# Tuning a minibinder against ribonuclease VapC

The target is ribonuclease VapC from Katanobacteria.

Target sequence: MVIVDTSIIIDHLRQTSPDATLLEKLFATEGEGSIAVSTISVQELYAGKSTLDPVKEGHLTKLLSRLVLIPYSLETAQLAGRLSRDMSGYLRFADAAIAATALLKGCPVATLNVKDFEKIEGLKVYRV

Starting minibinder: SIEEEAEELIKEIREKEKRIDGLIEELKKKGNEEAFKKFMAIFERMKMGFRLFLDDDDDETPEERKEDLEKMKRDRERYLERVKKALS

Modelled complex:
């Protein structure tokens, strides 16, 4: 299982090129049942203005239906808080939550922001 | 002006999208349902990306916006050729 961060989803939604997006490559390589996303990323996506448009929201919900949704648990929140504290606040709130999700699941994270995640001890970053 | 050039590029992109939609529908009419589904899924993503770009009012300069539109036009040209090849 591979956990995608919000950047992978945004890249896919905004991609105008006919070339396969990183998310499309992940589906092809790993299978749709193996690609997961945290509900923290869902919160980030819904904070965007695009969900005010029912057509754009429909496009988003269709994409989310192809992903394994991982609820943000108490255990994950506790680990995310420790990560944020131990990295002196340089880790974004959502990145800490996504990293904690991946650490607890023993899964790599796929992201366009490799430098942000590679500093986290024990976290595997998916290489494309 | 750069703004007039950008509006012309948008018009050209929309015209190419209509043509691509028509060609993808020809795949369905020829009974090639697998190709129709594959080409349509990619093209629906491309169209939504363009819609998001047009609605996004980020801090890009007029020159950057035009360059992005030129890339999107080239992307449509590449895709048009792929659909034509699948029809032949």
């Amino acid at each position: 299982m591979v956990i995608v961060d919000t950047s992978i989803i945004i890249d896919h939604l905004r991609q105008t090129s006919p070339d396969a997006t990183l998310l499309e490559k992940l589906f092809a390589t790993e299978g749709e049942g193996s690609i997961a996303v945290s509900t923290i990323s869902v919160q980030e996506l819904y904070a965007g203005k695009s969900t005010l448009d029912p057509v754009k929201e429909g496009h988003l919900t269709k994409l989310l239906s192809r992903l394994v949704l991982i609820p943000y648990s108490l255990e994950t929140a506790q680990l995310a808080g420790r990560l944020s504290r131990d990295m002196s606040g340089y880790l974004r709130f959502a990145d800490a939550a996504i990293a904690a999700t991946a650490l607890l699941k023993g899964c790599p994270v796929a992201t366009l922001n490799v430098k942000d995640f590679e500093k986290i001890e024990g976290l595997k970053v998916y290489r494309v | 002006s750069i703004e007039e050039e950008a509006e012309e590029l948008i018009k050209e992109i929309r015209e190419k999208e209509k043509r691509i939609d028509g060609l993808i529908e020809e795949l369905k009419k020829k009974g090639n349902e697998e190709a129709f589904k594959k080409f349509m899924a990619i093209f629906e993503r491309m169209k939504m990306g363009f819609r998001l770009f047009l609605d996004d009012d980020d801090d890009e300069t007029p020159e950057e916006r035009k360059e992005d539109l030129e890339k999107m036009k080239r992307d449509r040209e590449r895709y048009l050729e792929r659909v034509k090849k699948a029809l032949s």

Every structure and every change in binding described here comes from a computer prediction, with nothing measured in the lab.

## Along helices 2 and 3

The first candidate, R51K with K71R, is predicted to reduce affinity for the target. In the starting binder, R51 on helix 2 forms a salt bridge with the target's D53 and rests against its V55, while K71 on helix 3 only grazes target T16 and S17. Both swaps keep the positive charge, yet the complex no longer has a reliable pose, and the cause could be either one.

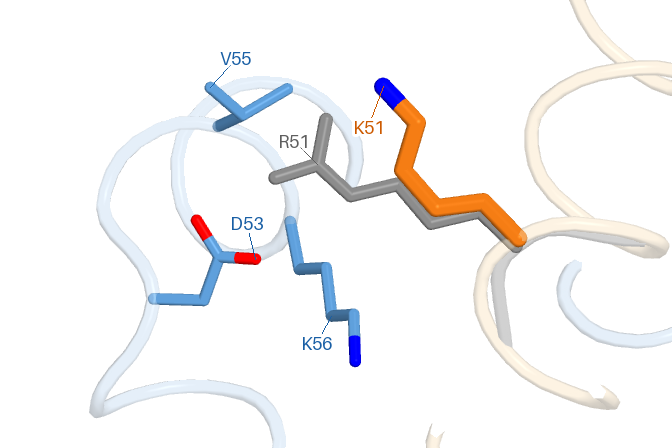
R51K overlaid on the earlier pose near target D53, V55 and K56, with the old side chain in gray, the new one in orange and target residues in blue. In every panel, a dashed line is a polar contact in that particular model; some don't hold up in repeat predictions, and the text doesn't count them.

D75T: a much worse binder, by prediction. The binder's D75 lies against S17 and P18 in a target loop, and with threonine the model cannot place the binder convincingly. A side chain that branches so near the backbone may fit this spot poorly.

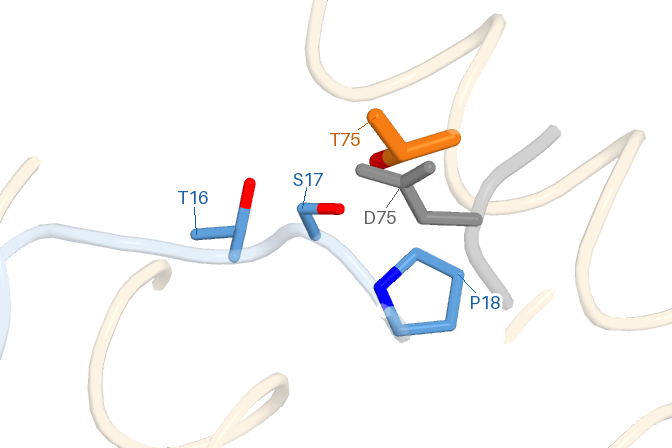
D75T beside target T16, S17 and P18.

The G49A variant's predicted engagement with the target intensifies. Glycine on helix 2 only skims target residues L13 through T16, whereas alanine packs against R14, Q15 and T16. Its methyl group probably fills a small gap, and alanine also favors a helix. Although binder M46 and R76 lose their contacts with target T16, this candidate becomes the current lead.

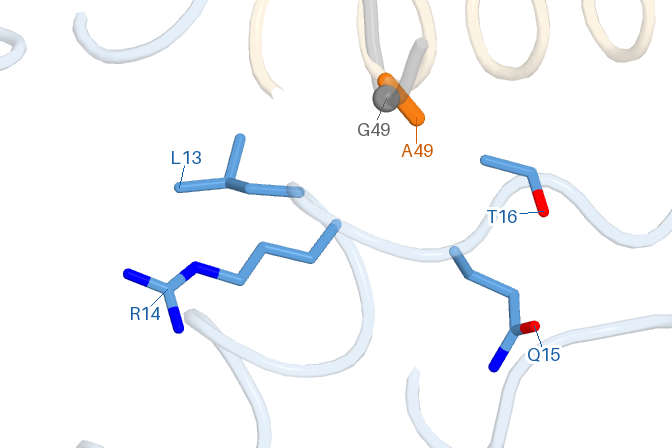
G49A beside target L13, R14, Q15 and T16.

## Around the target's T16 to D19 loop

With the current lead as the baseline, K71D plus R82N sharply lowers predicted affinity. Binder R82 has been packing on target P18, hydrogen bonding to its backbone and pairing with D19. Asparagine is too short and uncharged to do all that, and K71D adds a charge reversal nearby. Either could explain why no dependable pose emerges.

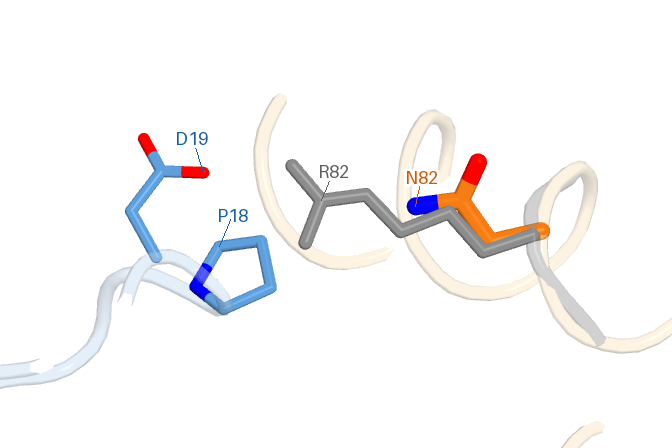
R82N overlaid on the earlier pose near target P18 and D19.

Together, R45K, R51V and D75W greatly reduce predicted affinity. In the lead, R45 hydrogen bonds to the target backbone at Q15, S17 and D19, forms a salt bridge with E24, and packs on H12 and T21. Lysine is unlikely to reproduce the network of arginine's broad, flat tip. But the candidate also gives up R51's charge and D75's hydrogen bond to target T16, and its uncertain pose singles out no culprit.

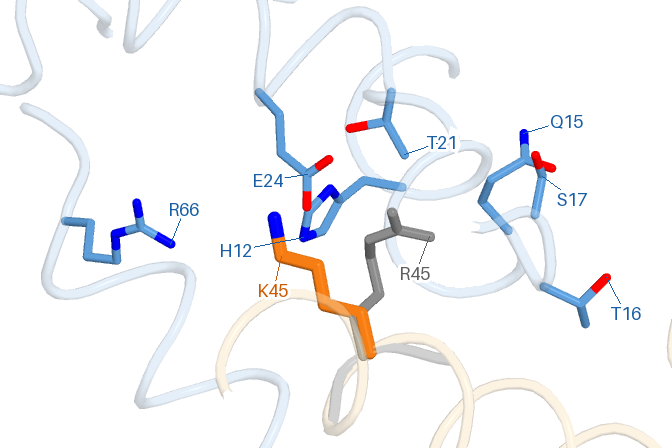
R45K overlaid on the earlier pose among target H12, Q15, S17, T21 and E24.

K71F: a far worse binder in the model. The lysine only brushes target Q15, T16 and S17, yet replacing it leaves the binder's placement unresolved. Such faint contacts do not explain so large a loss.

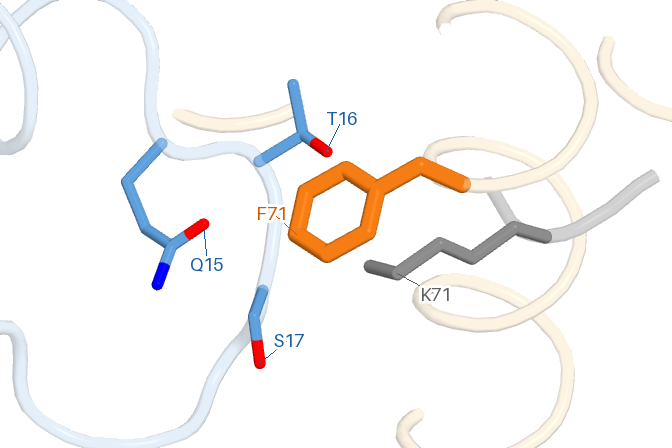
K71F near target Q15, T16 and S17.

The F50Q variant's engagement with the target is expected to fade. Both side chains sit almost out of reach of target T16. Binder K71 and D75 even gain hydrogen bonds to that loop, so the contacts offer no clear reason for the decline.

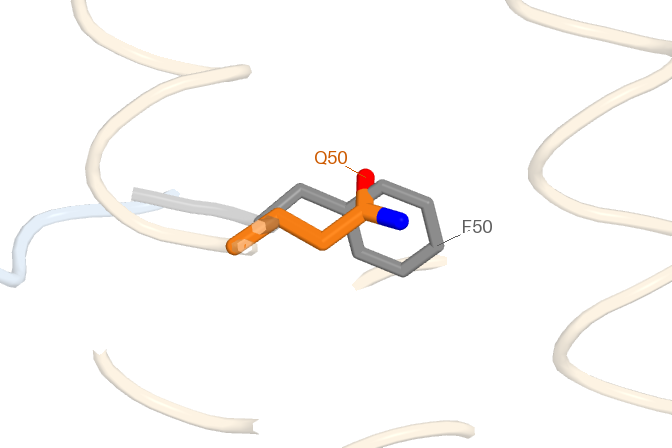
F50Q, with no target residue close enough to be drawn.

Against the current lead, L52I with D75H raises predicted affinity. Isoleucine keeps leucine's contact with target K56 and also reaches L13. Histidine retains the hydrogen bond to target T16 and the packing on S17 and P18, then adds packing on T16 and a bond to its backbone. A ring that both packs and hydrogen bonds plausibly suits this loop, though the two swaps cannot be separated here. Both carry forward.

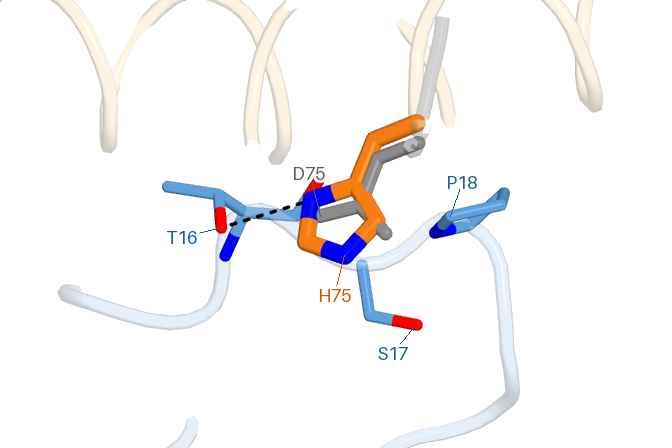
D75H against target T16, S17 and P18.

The combination of I42F, M46E and R78W strongly reduces modelled affinity, and no trustworthy pose remains. All three original binder residues touch target P18, and R78 also bonds to S17 and D19. Two large rings may crowd the proline, or glutamate may be a poor substitute for methionine's nonpolar surface.

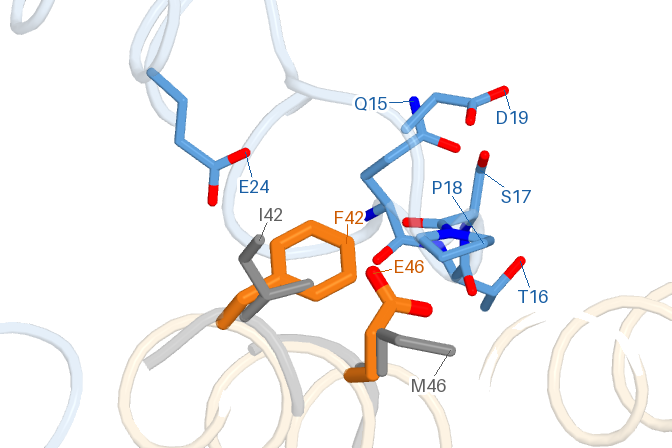
M46E and I42F overlaid on the earlier pose near target Q15 through D19 and E24.

## Between the target's P18 and K56

M48N with M72I: a much worse predicted binder. Binder M48 lies against target K56 and H59, where the shorter, polar asparagine makes no lasting contact. Nearby, R51 loses its salt bridge to target D53, and D55 stops packing on target K56. Since position 72 still touches target T16, M48N is the likelier cause, though it is never tried alone.

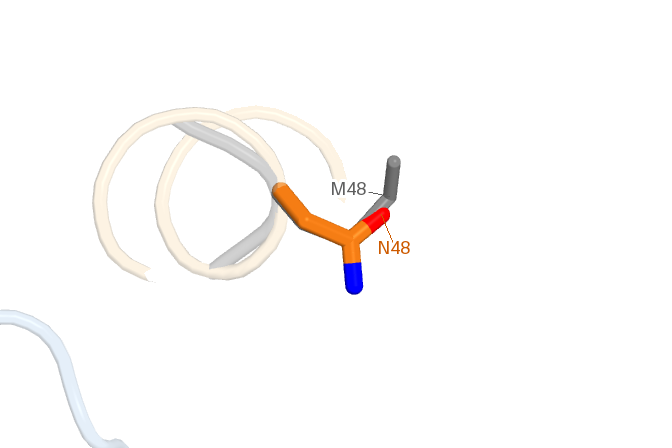
M48N, with the old binder overlaid on the new pose and no target residue close enough to be drawn.

With I42T, D56E and R78L, engagement with the target likely intensifies, according to the model. Binder D56 pairs only with target R14. Glutamate, one carbon longer, keeps that salt bridge, adds another to target K56, packs on K49 and S50, and hydrogen bonds to the side chain and backbone of S50. Binder D58 also gains a salt bridge to target K49.

Meanwhile, binder T42 and L78 still pack on target P18, although R78's polar contacts and R82's backbone hydrogen bond disappear. Glutamate's reach into a positively charged patch is an appealing explanation, but the gain belongs to the trio, and all three enter the current lead.

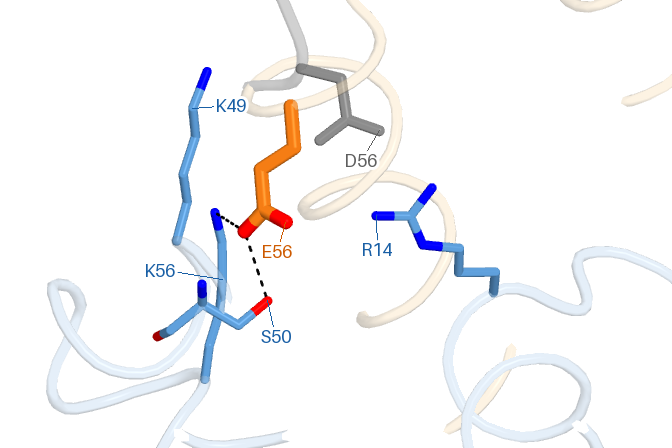
D56E among target R14, K49, S50 and K56.

Relative to this lead, T42Y plus R51F lowers predicted affinity steeply. Tyrosine leaves target P18 for A20 and E24. Phenylalanine still touches target K56 but cannot form arginine's salt bridge to D53. Binder M48 and I52 lose packing too, suggesting a wider shift along helix 2.

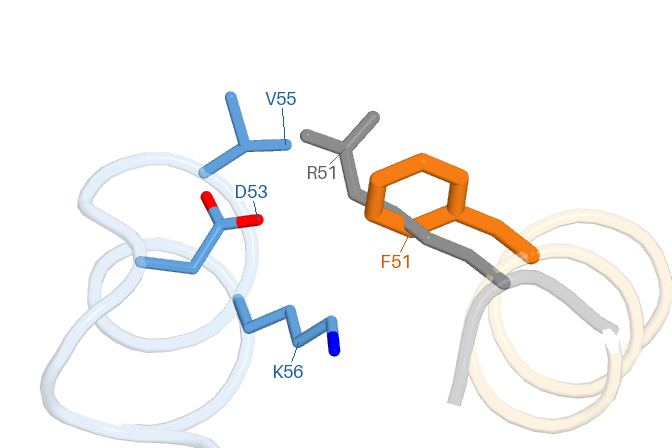
R51F near target D53, V55 and K56.

The R51P and L78H pair greatly reduces expected affinity, leaving the pose in doubt. Proline removes the charge that pairs with target D53 and tends to disrupt a helix, while histidine puts a more polar group where leucine meets target P18. Either may contribute.

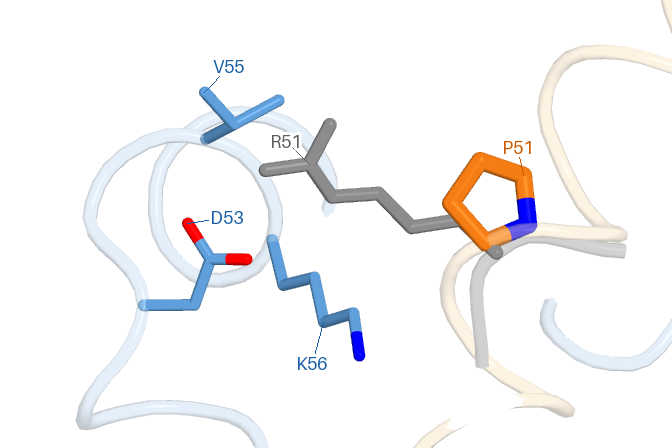
R51P near target D53, V55 and K56.

## The end of helix 2

D55K, D58S and L78I: a far worse binder, as computed. Binder D55 sits near the like-charged target D53, so lysine might look attractive, but the aspartate also forms a salt bridge with target K56. Lysine forfeits that bridge and scarcely reaches D53. Serine loses D58's link to target K49, and binder R51 parts from D53. With isoleucine still packing on target P18, the lost charge pairs are the more plausible cause.

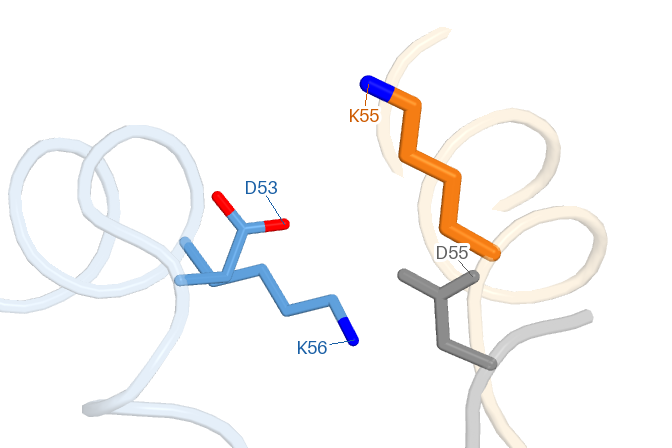
D55K near target D53 and K56.

The F50S variant's predicted engagement likely remains steady, and the lead is unchanged. Like phenylalanine, serine hardly meets target T16. Elsewhere, binder H75 gains a bond to the backbone of target S17, while R45 and I52 lose some packing. A large ring seems unnecessary here, which leaves the earlier F50Q decline unexplained.

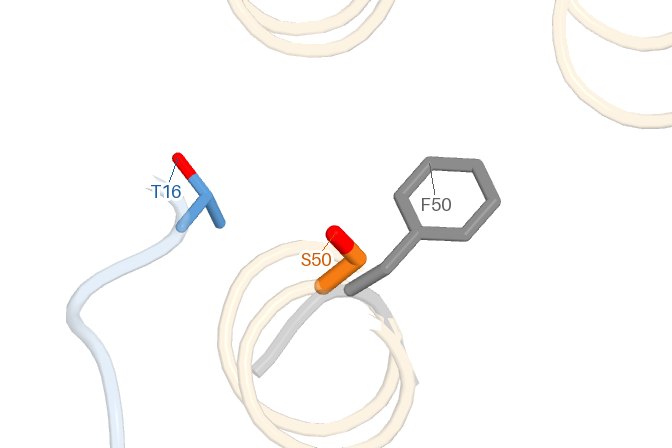
F50S near target T16.

With the current lead as the baseline, I52L lowers predicted affinity. Isoleucine now packs on target L13, R14 and K56, whereas leucine keeps only K56. Binder E56 also loses its packing on target K49 and its hydrogen bonds to S50. This lone reversal supports isoleucine in its own right: its branching appears to fit better and may help position the glutamate.

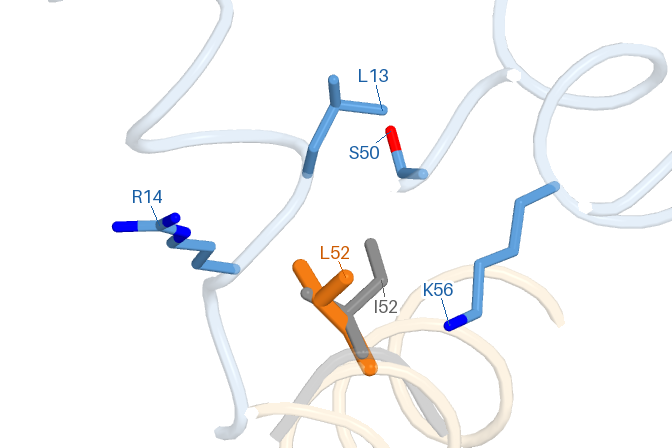
I52L among target L13, R14, S50 and K56.

## What the target wants

The best design carries I42T, G49A, L52I, D56E, D75H and R78L. It has a confidently modelled interface and is predicted to bind far better than the start.

Final sequence: SIEEEAEELIKEIREKEKRIDGLIEELKKKGNEEAFKKFMATFERMKMAFRIFLDEDDDETPEERKEDLEKMKRHRELYLERVKKALS

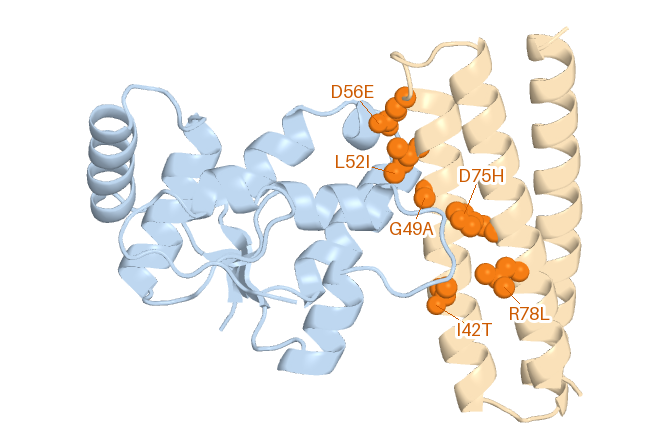
The final complex, with the target in pale blue, the binder in pale orange and side chains that differ from the start as orange spheres.

Along the target's L13 to D19 stretch, the predictions favor close packing with well-placed hydrogen bonds. The binder supplies a small alanine at 49, isoleucine at 52, a histidine ring at 75 and arginine at 45 to grip the backbone and reach E24. Binder T42, M46, L78, Y79 and R82 surround target P18, with R82 also pairing with D19.

On the other side, the predictions favor matched charges: binder R51 for target D53, and acidic D55, E56 and D58 for the patch formed by target R14, K49 and K56. Binder M48 adds a long nonpolar side chain against target K56 and H59.

The predictions argue against threonine at binder position 75, phenylalanine at 71, glutamine at 50 and a return to leucine at 52. Evidence from combined swaps also discourages aromatic rings at 42, replacing R45, M48, R51 or R82, and removing the acidic charges at 55 and 58.